# Substitutions in a minibinder against a nucleotidyl transferase domain

The target is a nucleotidyl transferase domain-containing protein from Alphaproteobacteria.

Target sequence: MNSINEAMIFAAGFGKRMLPLTRKTPKPLLKINNKSIITYQIERLIELKFQNILVNGHHLFDELNHQLKIYSPFVKVIYEEEILETGGGLLNSIKQKMFKNLKSPKLLINGDIFWREKKNCPIETIINNWTKKMDLLLVLKEKNNFLGYNGKGDFSLENKNEKISRLLKTTRNNYVFTGLQIINPNILDDSKKKFSLREVFLRSIVKKKIYGFIDNNDWYHISNTDDLKEINKIF

Starting binder sequence: MSEPGRRALSEELLELAASEINDRAGARILFRVAREFAERDDAEEVFDDVERELEEFRARHPGNPAADILLELVRRARRRS

Modelled complex:
Amino acid sequence: MNSINEAMIFAAGFGKRMLPLTRKTPKPLLKINNKSIITYQIERLIELKFQNILVNGHHLFDELNHQLKIYSPFVKVIYEEEILETGGGLLNSIKQKMFKNLKSPKLLINGDIFWREKKNCPIETIINNWTKKMDLLLVLKEKNNFLGYNGKGDFSLENKNEKISRLLKTTRNNYVFTGLQIINPNILDDSKKKFSLREVFLRSIVKKKIYGFIDNNDWYHISNTDDLKEINKIF
Amino acid sequence: MSEPGRRALSEELLELAASEINDRAGARILFRVAREFAERDDAEEVFDDVERELEEFRARHPGNPAADILLELVRRARRRS
């Protein structure tokens, strides 16, 4: 059984495309069916017995910190004085010794992603399929089945017939990173303070150590206020 | 009850009940109750609503201990408020 029980939720973004809602409310605290996006994630992690859940913040940090206090001691909120992006945020938390085991694999969740479970929890699925050969394991959705998504996709698969496949980037990338992943934190380059994990994804493609699986749950792309309104009509 | 008092009760509910509630339905009602106390201002209205919700949960999930555990804790807290 994999012992992945520490997580980080990325919540330091400005959420500018959600204005005016994000003027006074951080994007992860925006609500679906009267429950904040990040609360769905936190409560699912606690239910799965995660021992340490880090949340970074910058924009509207005091409101984020205040609203998440009910989840102490499970959740710790980390202030970032400047935007570090996802890779920088994770590295900062490691350098501050905020994880109980600094070198074990970490579950990472973007604080603004939302999914609706049909049969299986994607967090349980990704944990159960993690192996030590991997640097990264990403949860993917096919772009045409990602509700509200209109982009060009992020990755292609080396073998579409396998449950877990190595990821590629080609001229046609039909799969979208959902924002839920597991990382071996030991692959992080300590030479940069501010960087995106997407840079790490690209390097890991070259090393052939980034993997993904296609999740069959409903995933909702929330990029503007209309997306949020459409989701709330369903719930 | 003050906002800090409601948040303290919510934290107590979550911590105490989480150690004894190990199923998904019980966990969901636990989190819902904790949020009601953390997010709403009218303590008496919250107590009324929470007790009603817990009674309904008990009726729908006979044999699940979550409602009994949470009702005991909530009613005890109500008597102290």

All structures and binding effects described here are predicted by computation rather than measured in a laboratory.

1. We begin with Glu20Arg in the binder's first helix. The starting design has no reliable placement on the target, so we cannot say what Glu20 touches. Predicted affinity rises, and this design becomes the template, the best so far and the base for further substitutions. Arg20 makes no lasting contact with the target, so the contacts do not explain the gain.

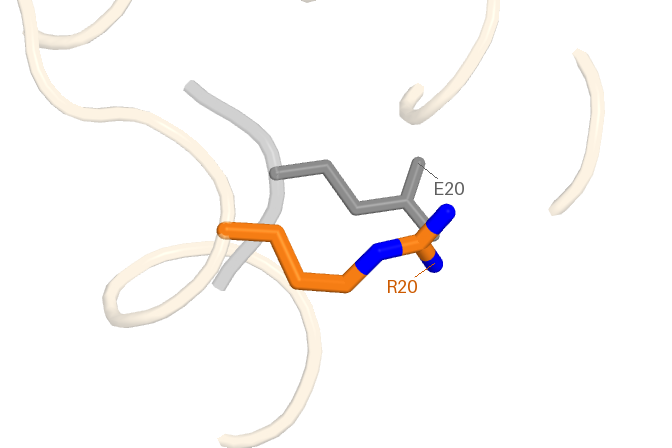
Glu20Arg, with the old side chain gray and the new one orange; target residues, blue in close-ups, are too distant to appear here. The close-ups each come from a single predicted structure, whose polar contacts are dashed; the text follows the consensus of the predictions, so the two can differ.

2. Next we pair Arg7Glu in the first helix with Ala43Pro in the third. Arg7 grazes the target's His66, while Ala43 has no regular partner on the target. The design is predicted to bind far more weakly, and we keep the template. The binder's placement becomes uncertain. Either the charge reversal or proline's tendency to disrupt helices could be responsible.

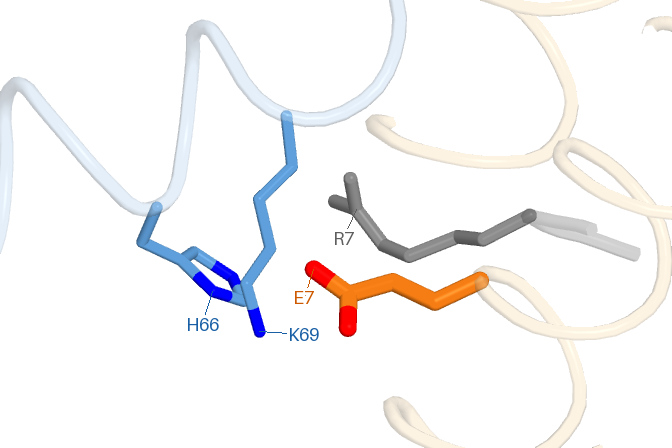
Arg7Glu, with the target's His66 and Lys69.

3. Arg24Glu reverses a charge in the second helix, where Arg24 forms salt bridges with the target's Glu47 and Glu117 despite lying near its positive Arg44. Predicted affinity falls sharply, so Arg24 stays. No dependable binding arrangement remains, probably because glutamate turns two attractions into repulsions.

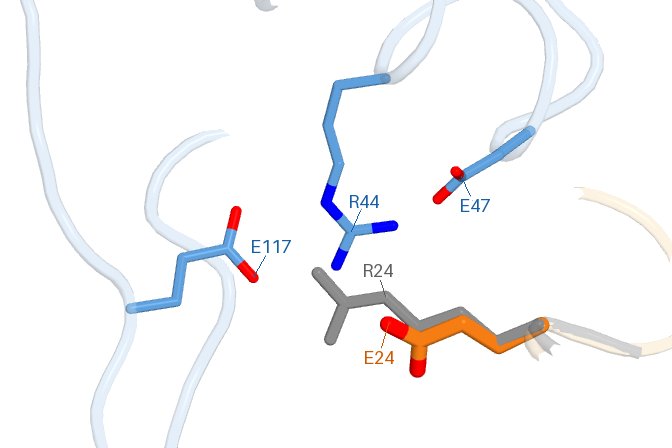
Arg24Glu laid onto the template's pose, with the target's Arg44, Glu47 and Glu117.

4. Asn64Ser changes a binder loop residue that has no sustained contact with the target. The substitution is expected to help, and it joins the template. Ser64 does not engage the target either. A smaller polar side chain may suit the loop, but the contacts offer no explanation.

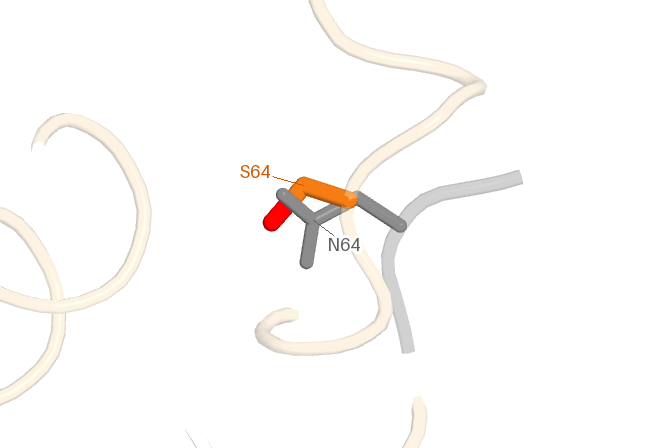
Asn64Ser, with no target residue near enough to draw.

5. Now we combine Glu11Gln in the first helix with Ala38Leu in the second. Glu11 rests against the target's Ile70 and Pro73 and hydrogen-bonds to its Ser72, and Ala38 also lies against Ile70. The pair is expected to hurt badly and is dropped. The binder no longer settles in a clear position. Leucine may crowd Ile70, or glutamine may alter the bond to Ser72, and this design cannot separate the two.

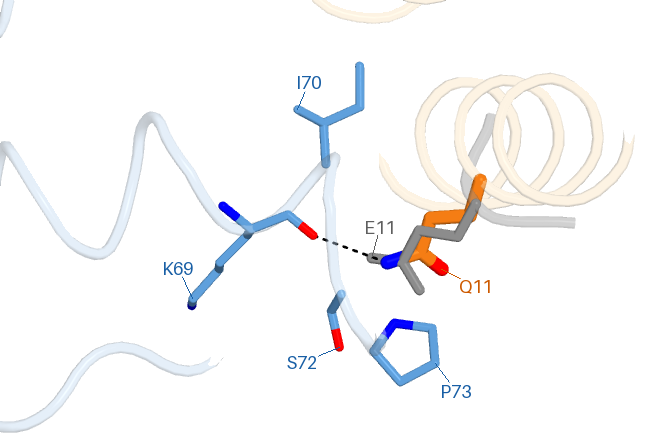
Glu11Gln, with the target's Lys69, Ile70, Ser72 and Pro73.

6. Arg7Gln and Glu15Asp both sit in the first helix, where Arg7 brushes the target's His66 and Glu15 leans on its Pro73. Predicted affinity drops steeply, and the template stands. Gln7 finds no stable partner, and Asp15 only skims the target's Phe74. The binder's Ser10 also loses Ile70, and its Glu11 loses Ser72 and Pro73. Aspartate may be too short to support this helix against the target, although neither substitution is isolated.

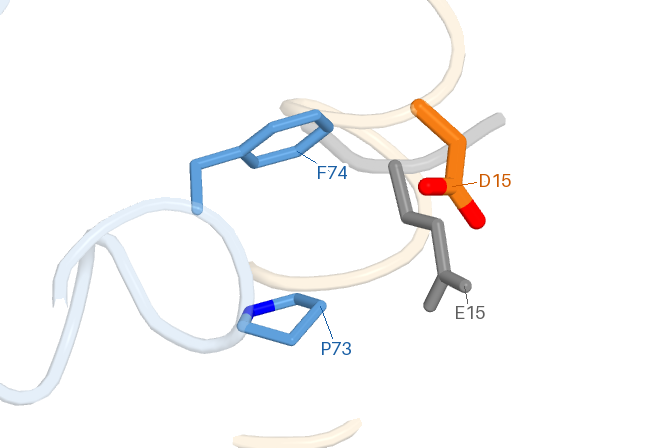
Glu15Asp, with the target's Pro73 and Phe74.

7. Here Arg7Gln comes with Ala34Met in the second helix. The old residues make only light contact, Arg7 with the target's His66 and Ala34 with its Ile70. This design is predicted to bind more tightly, and both substitutions enter the template. Gln7 grazes the target's Lys69 and Ser72, while Met34 nestles against Ile70 and Tyr71. The first helix trades contacts: Leu14 and Ala18 meet the target's Phe74, and Ala17 gains a backbone hydrogen bond to its Lys49, while Ser10 loses its packing against Ile70 and Glu11 its hold on Ser72 and Pro73. Methionine plausibly covers hydrophobic surface beyond alanine's reach, though the credit belongs to the pair. Since Gln7 is tolerated here, Asp15 becomes the likelier cause of the previous loss.

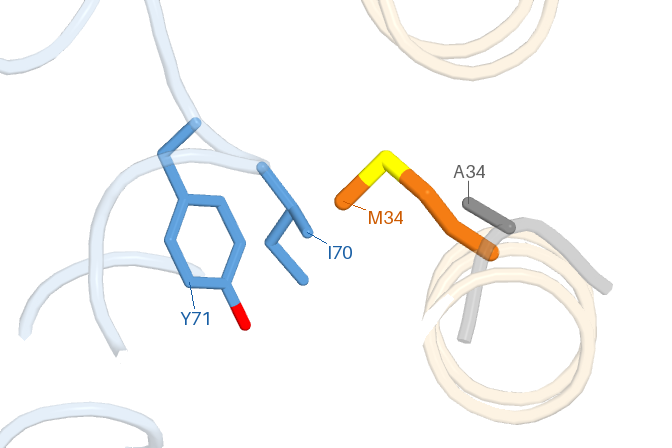
Ala34Met, with the target's Ile70 and Tyr71.

8. Arg28Gln removes a charge from the second helix, at a residue with no persistent target contact. Predicted affinity rises, and we carry Gln28 forward. It just reaches the target's Glu47, too faint a contact to explain much. Reduced repulsion from the binder's own Arg24, one turn away, is a possible reason.

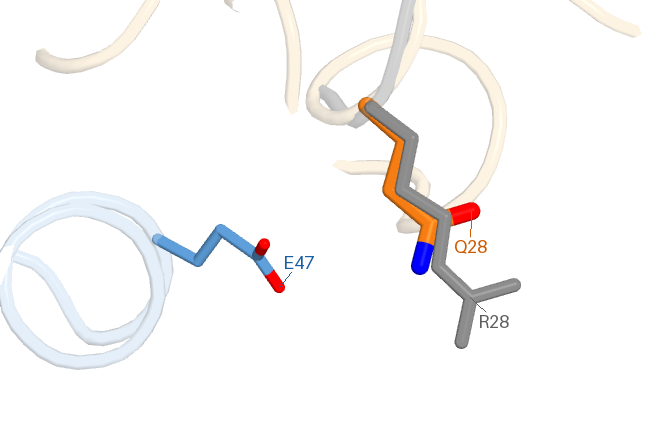
Arg28Gln, with the target's Glu47.

9. Ala27Leu and Leu30Met both alter the second helix. Ala27 sits against the target's Glu47, whereas Leu30 has no consistent contact. Together they are expected to hurt greatly, so the template is unchanged. The complex becomes too uncertain to read new contacts from, and this design alone cannot tell us which substitution matters.

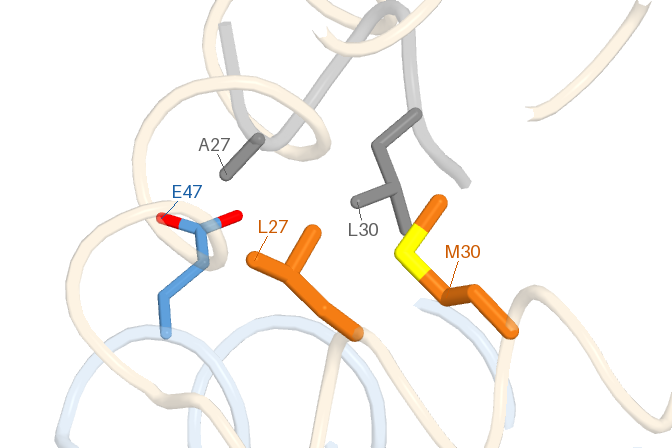
Ala27Leu and Leu30Met laid onto the template's pose, with the target's Glu47.

10. We now take Leu30Met alone, again replacing a leucine that does not engage the target. The design is predicted to bind more weakly, and Leu30 stays. Met30 makes no lasting contact either, although the binder's Phe31 gains one with the target's Tyr71. Leucine may support the binder's own fold better. The loss is smaller than with the pair, suggesting that Leu27 adds a cost alongside Met30.

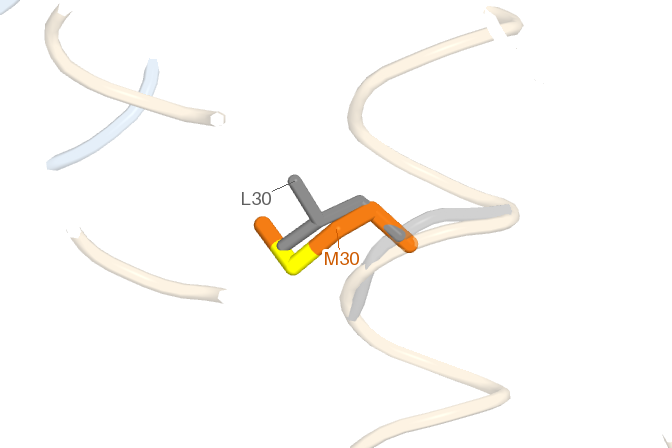
Leu30Met, with no target residue close enough to show.

11. Glu11Asn shortens and neutralizes a first-helix residue that by now only brushes the target's Ser72. Predicted affinity is essentially unchanged, and the template keeps Glu11. Asn11 lightly touches the target's Ser72 and Pro73, so this position seems peripheral in the current arrangement, with little need for a charge.

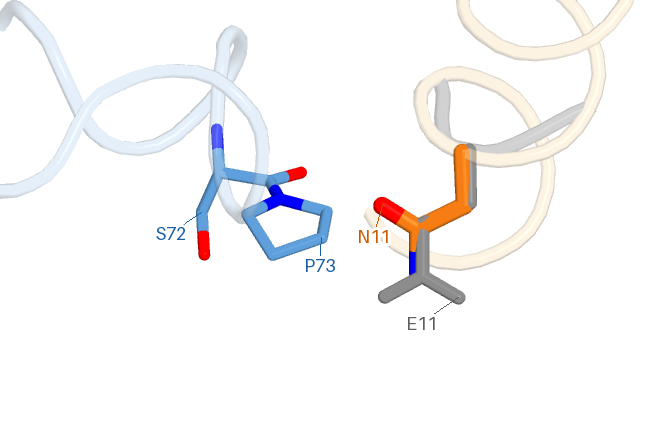
Glu11Asn, with the target's Ser72 and Pro73.

12. Arg35Asp and Ala38Met come together in the second helix. The binder's Arg35 forms a salt bridge with the target's Glu43 and lies against the target's Lys35 despite their like charges, while Ala38 meets Ile70. Much weaker binding is predicted, and neither is kept. The binder is left without a well-defined position. Aspartate may be repelled by Glu43, and methionine may crowd Ile70. Both designs that enlarge Ala38 fare poorly, but each carries a second substitution.

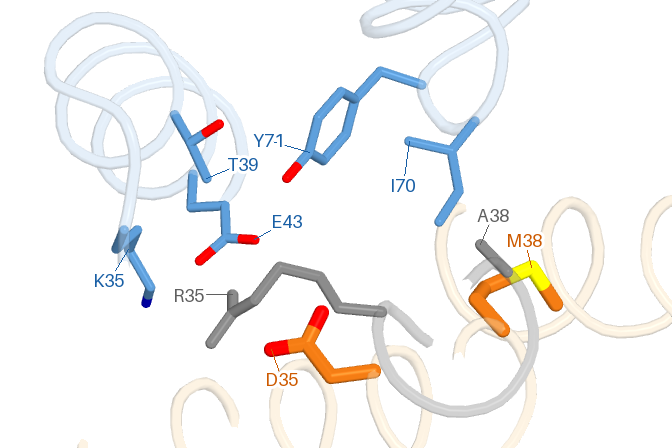
Arg35Asp and Ala38Met, with the target's Lys35, Thr39, Glu43, Ile70 and Tyr71.

13. Arg60Ala trims a third-helix residue that has no regular partner on the target. It is expected to make little difference, and the template retains Arg60. Ala60 likewise forms no stable contact, consistent with a position outside the interface.

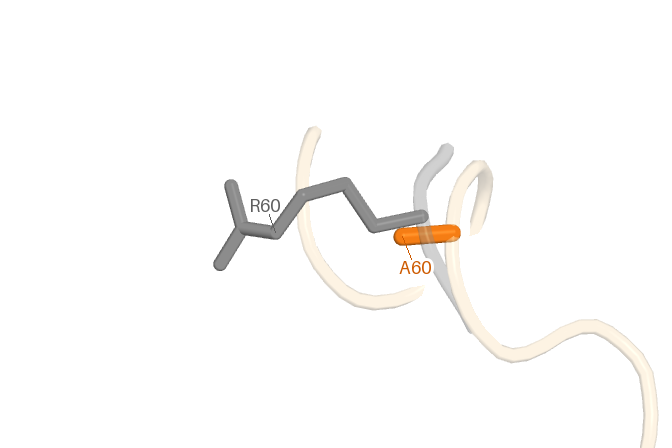
Arg60Ala, with no target residue within drawing range.

14. Ala27Leu is now paired with Arg75Gly in the fourth helix. Ala27 rests on the target's Glu47, and Arg75 has no sustained contact. Predicted affinity rises, and both substitutions pass into the template. Leu27 still lies against Glu47, the binder's Phe31 now joins it there, and Gly75 remains unengaged. Leucine may improve packing along the nonpolar stem of that glutamate, though an indirect effect of Gly75 is possible. Leucine can therefore fit at position 27, and its effect in design 9 seems to depend on the accompanying residues.

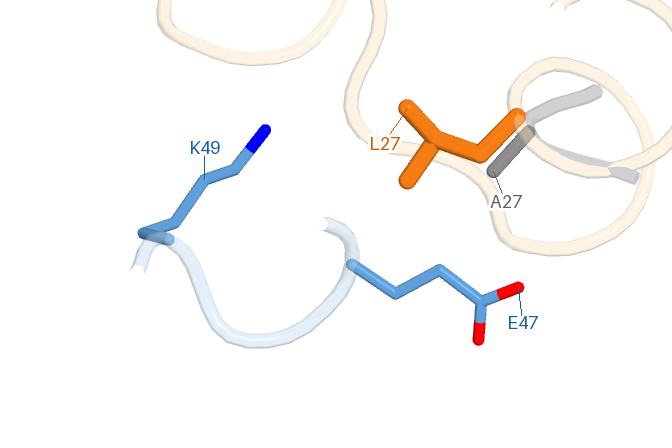
Ala27Leu, with the target's Glu47 and Lys49.

15. Gln28Asn shortens by one carbon the second-helix amide that skims the target's Glu47. The substitution is expected to hurt severely, so Gln28 remains. The binder can no longer be placed reliably. Losing so light a contact hardly explains this, especially as arginine here allows a defined complex without it. Asparagine favors helices less than either glutamine or arginine, which may be the reason.

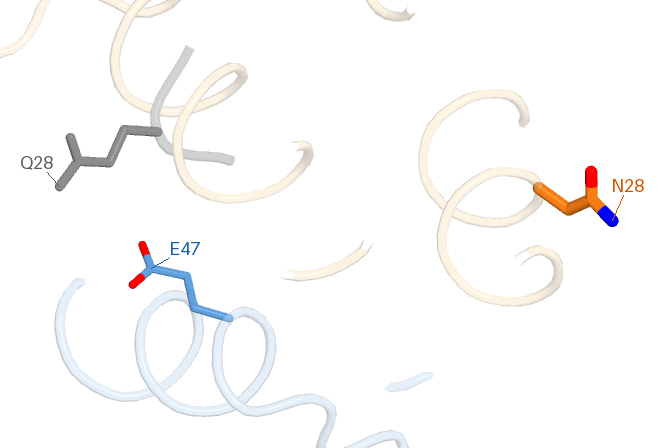
Gln28Asn laid onto the template's pose, with the target's Glu47.

16. Leu14Tyr introduces an aromatic ring in the first helix, where Leu14 fits against the target's Tyr71 and Phe74. The design is predicted to bind far more weakly, and we keep leucine. Tyr14 lies against Pro73 and Phe74 instead. The binder's Ala17 loses its hydrogen bond to Lys49, Ala18 leaves Phe74, and Ser10 loses a contact with Ile70 that the template has regained. The larger, more polar ring probably fits poorly and displaces the helix.

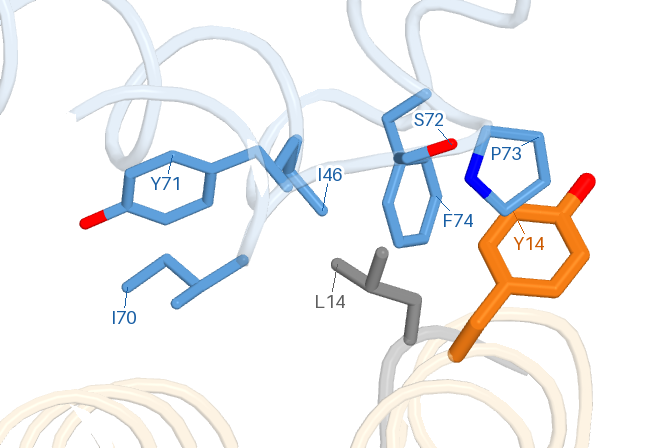
Leu14Tyr, with nearby target residues including Tyr71, Pro73 and Phe74.

The best design overall is design 14, which is predicted to bind far more tightly than the start and has a confidently modelled interface. It carries Arg7Gln, Glu20Arg, Ala27Leu, Arg28Gln, Ala34Met, Asn64Ser and Arg75Gly.

Final binder sequence: MSEPGRQALSEELLELAASRINDRAGLQILFRVMREFAERDDAEEVFDDVERELEEFRARHPGSPAADILLELVGRARRRS

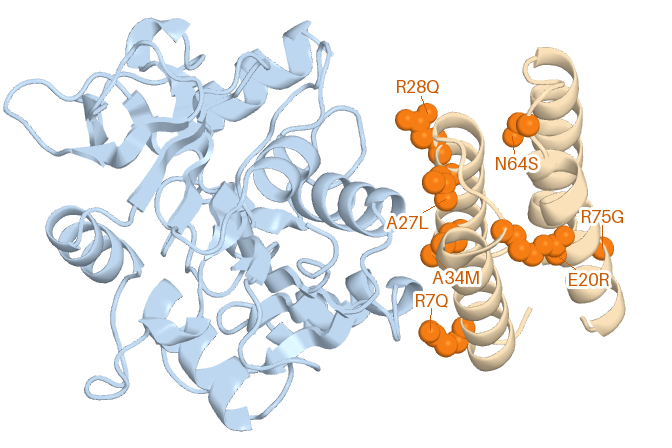
The whole final complex, with the target pale blue, the binder pale orange and the side chains that differ from the start as orange spheres.

What does this target want from a binder? The predictions favor two helices that cover its Ile70, Tyr71 and Phe74 with side chains of matching size: leucine at binder position 14, methionine at 34, and small residues at 10, 18 and 38. Beside them, the binder's Leu27 and Phe31 lie over the target's Glu47, with Phe31 also reaching Glu43 and Ile46.

For the target's acidic residues, the predictions favor arginine at binder position 24, pairing with Glu47 and Glu117, and at 35, pairing with Glu43. Hydrogen bonds complete the modelled interface. The binder's Gln7 reaches the backbone of the target's Lys69, while Asn22 and the backbones of Ala17 and Ile21 hold the target's Lys49.

In the binder, the predictions argue against glutamate at 24, tyrosine at 14, asparagine at 28 and, less strongly, methionine at 30. Acidic residues at 7 and 35, aspartate at 15, bulk at 38 and proline at 43 are also suspect, although that evidence comes only from paired substitutions.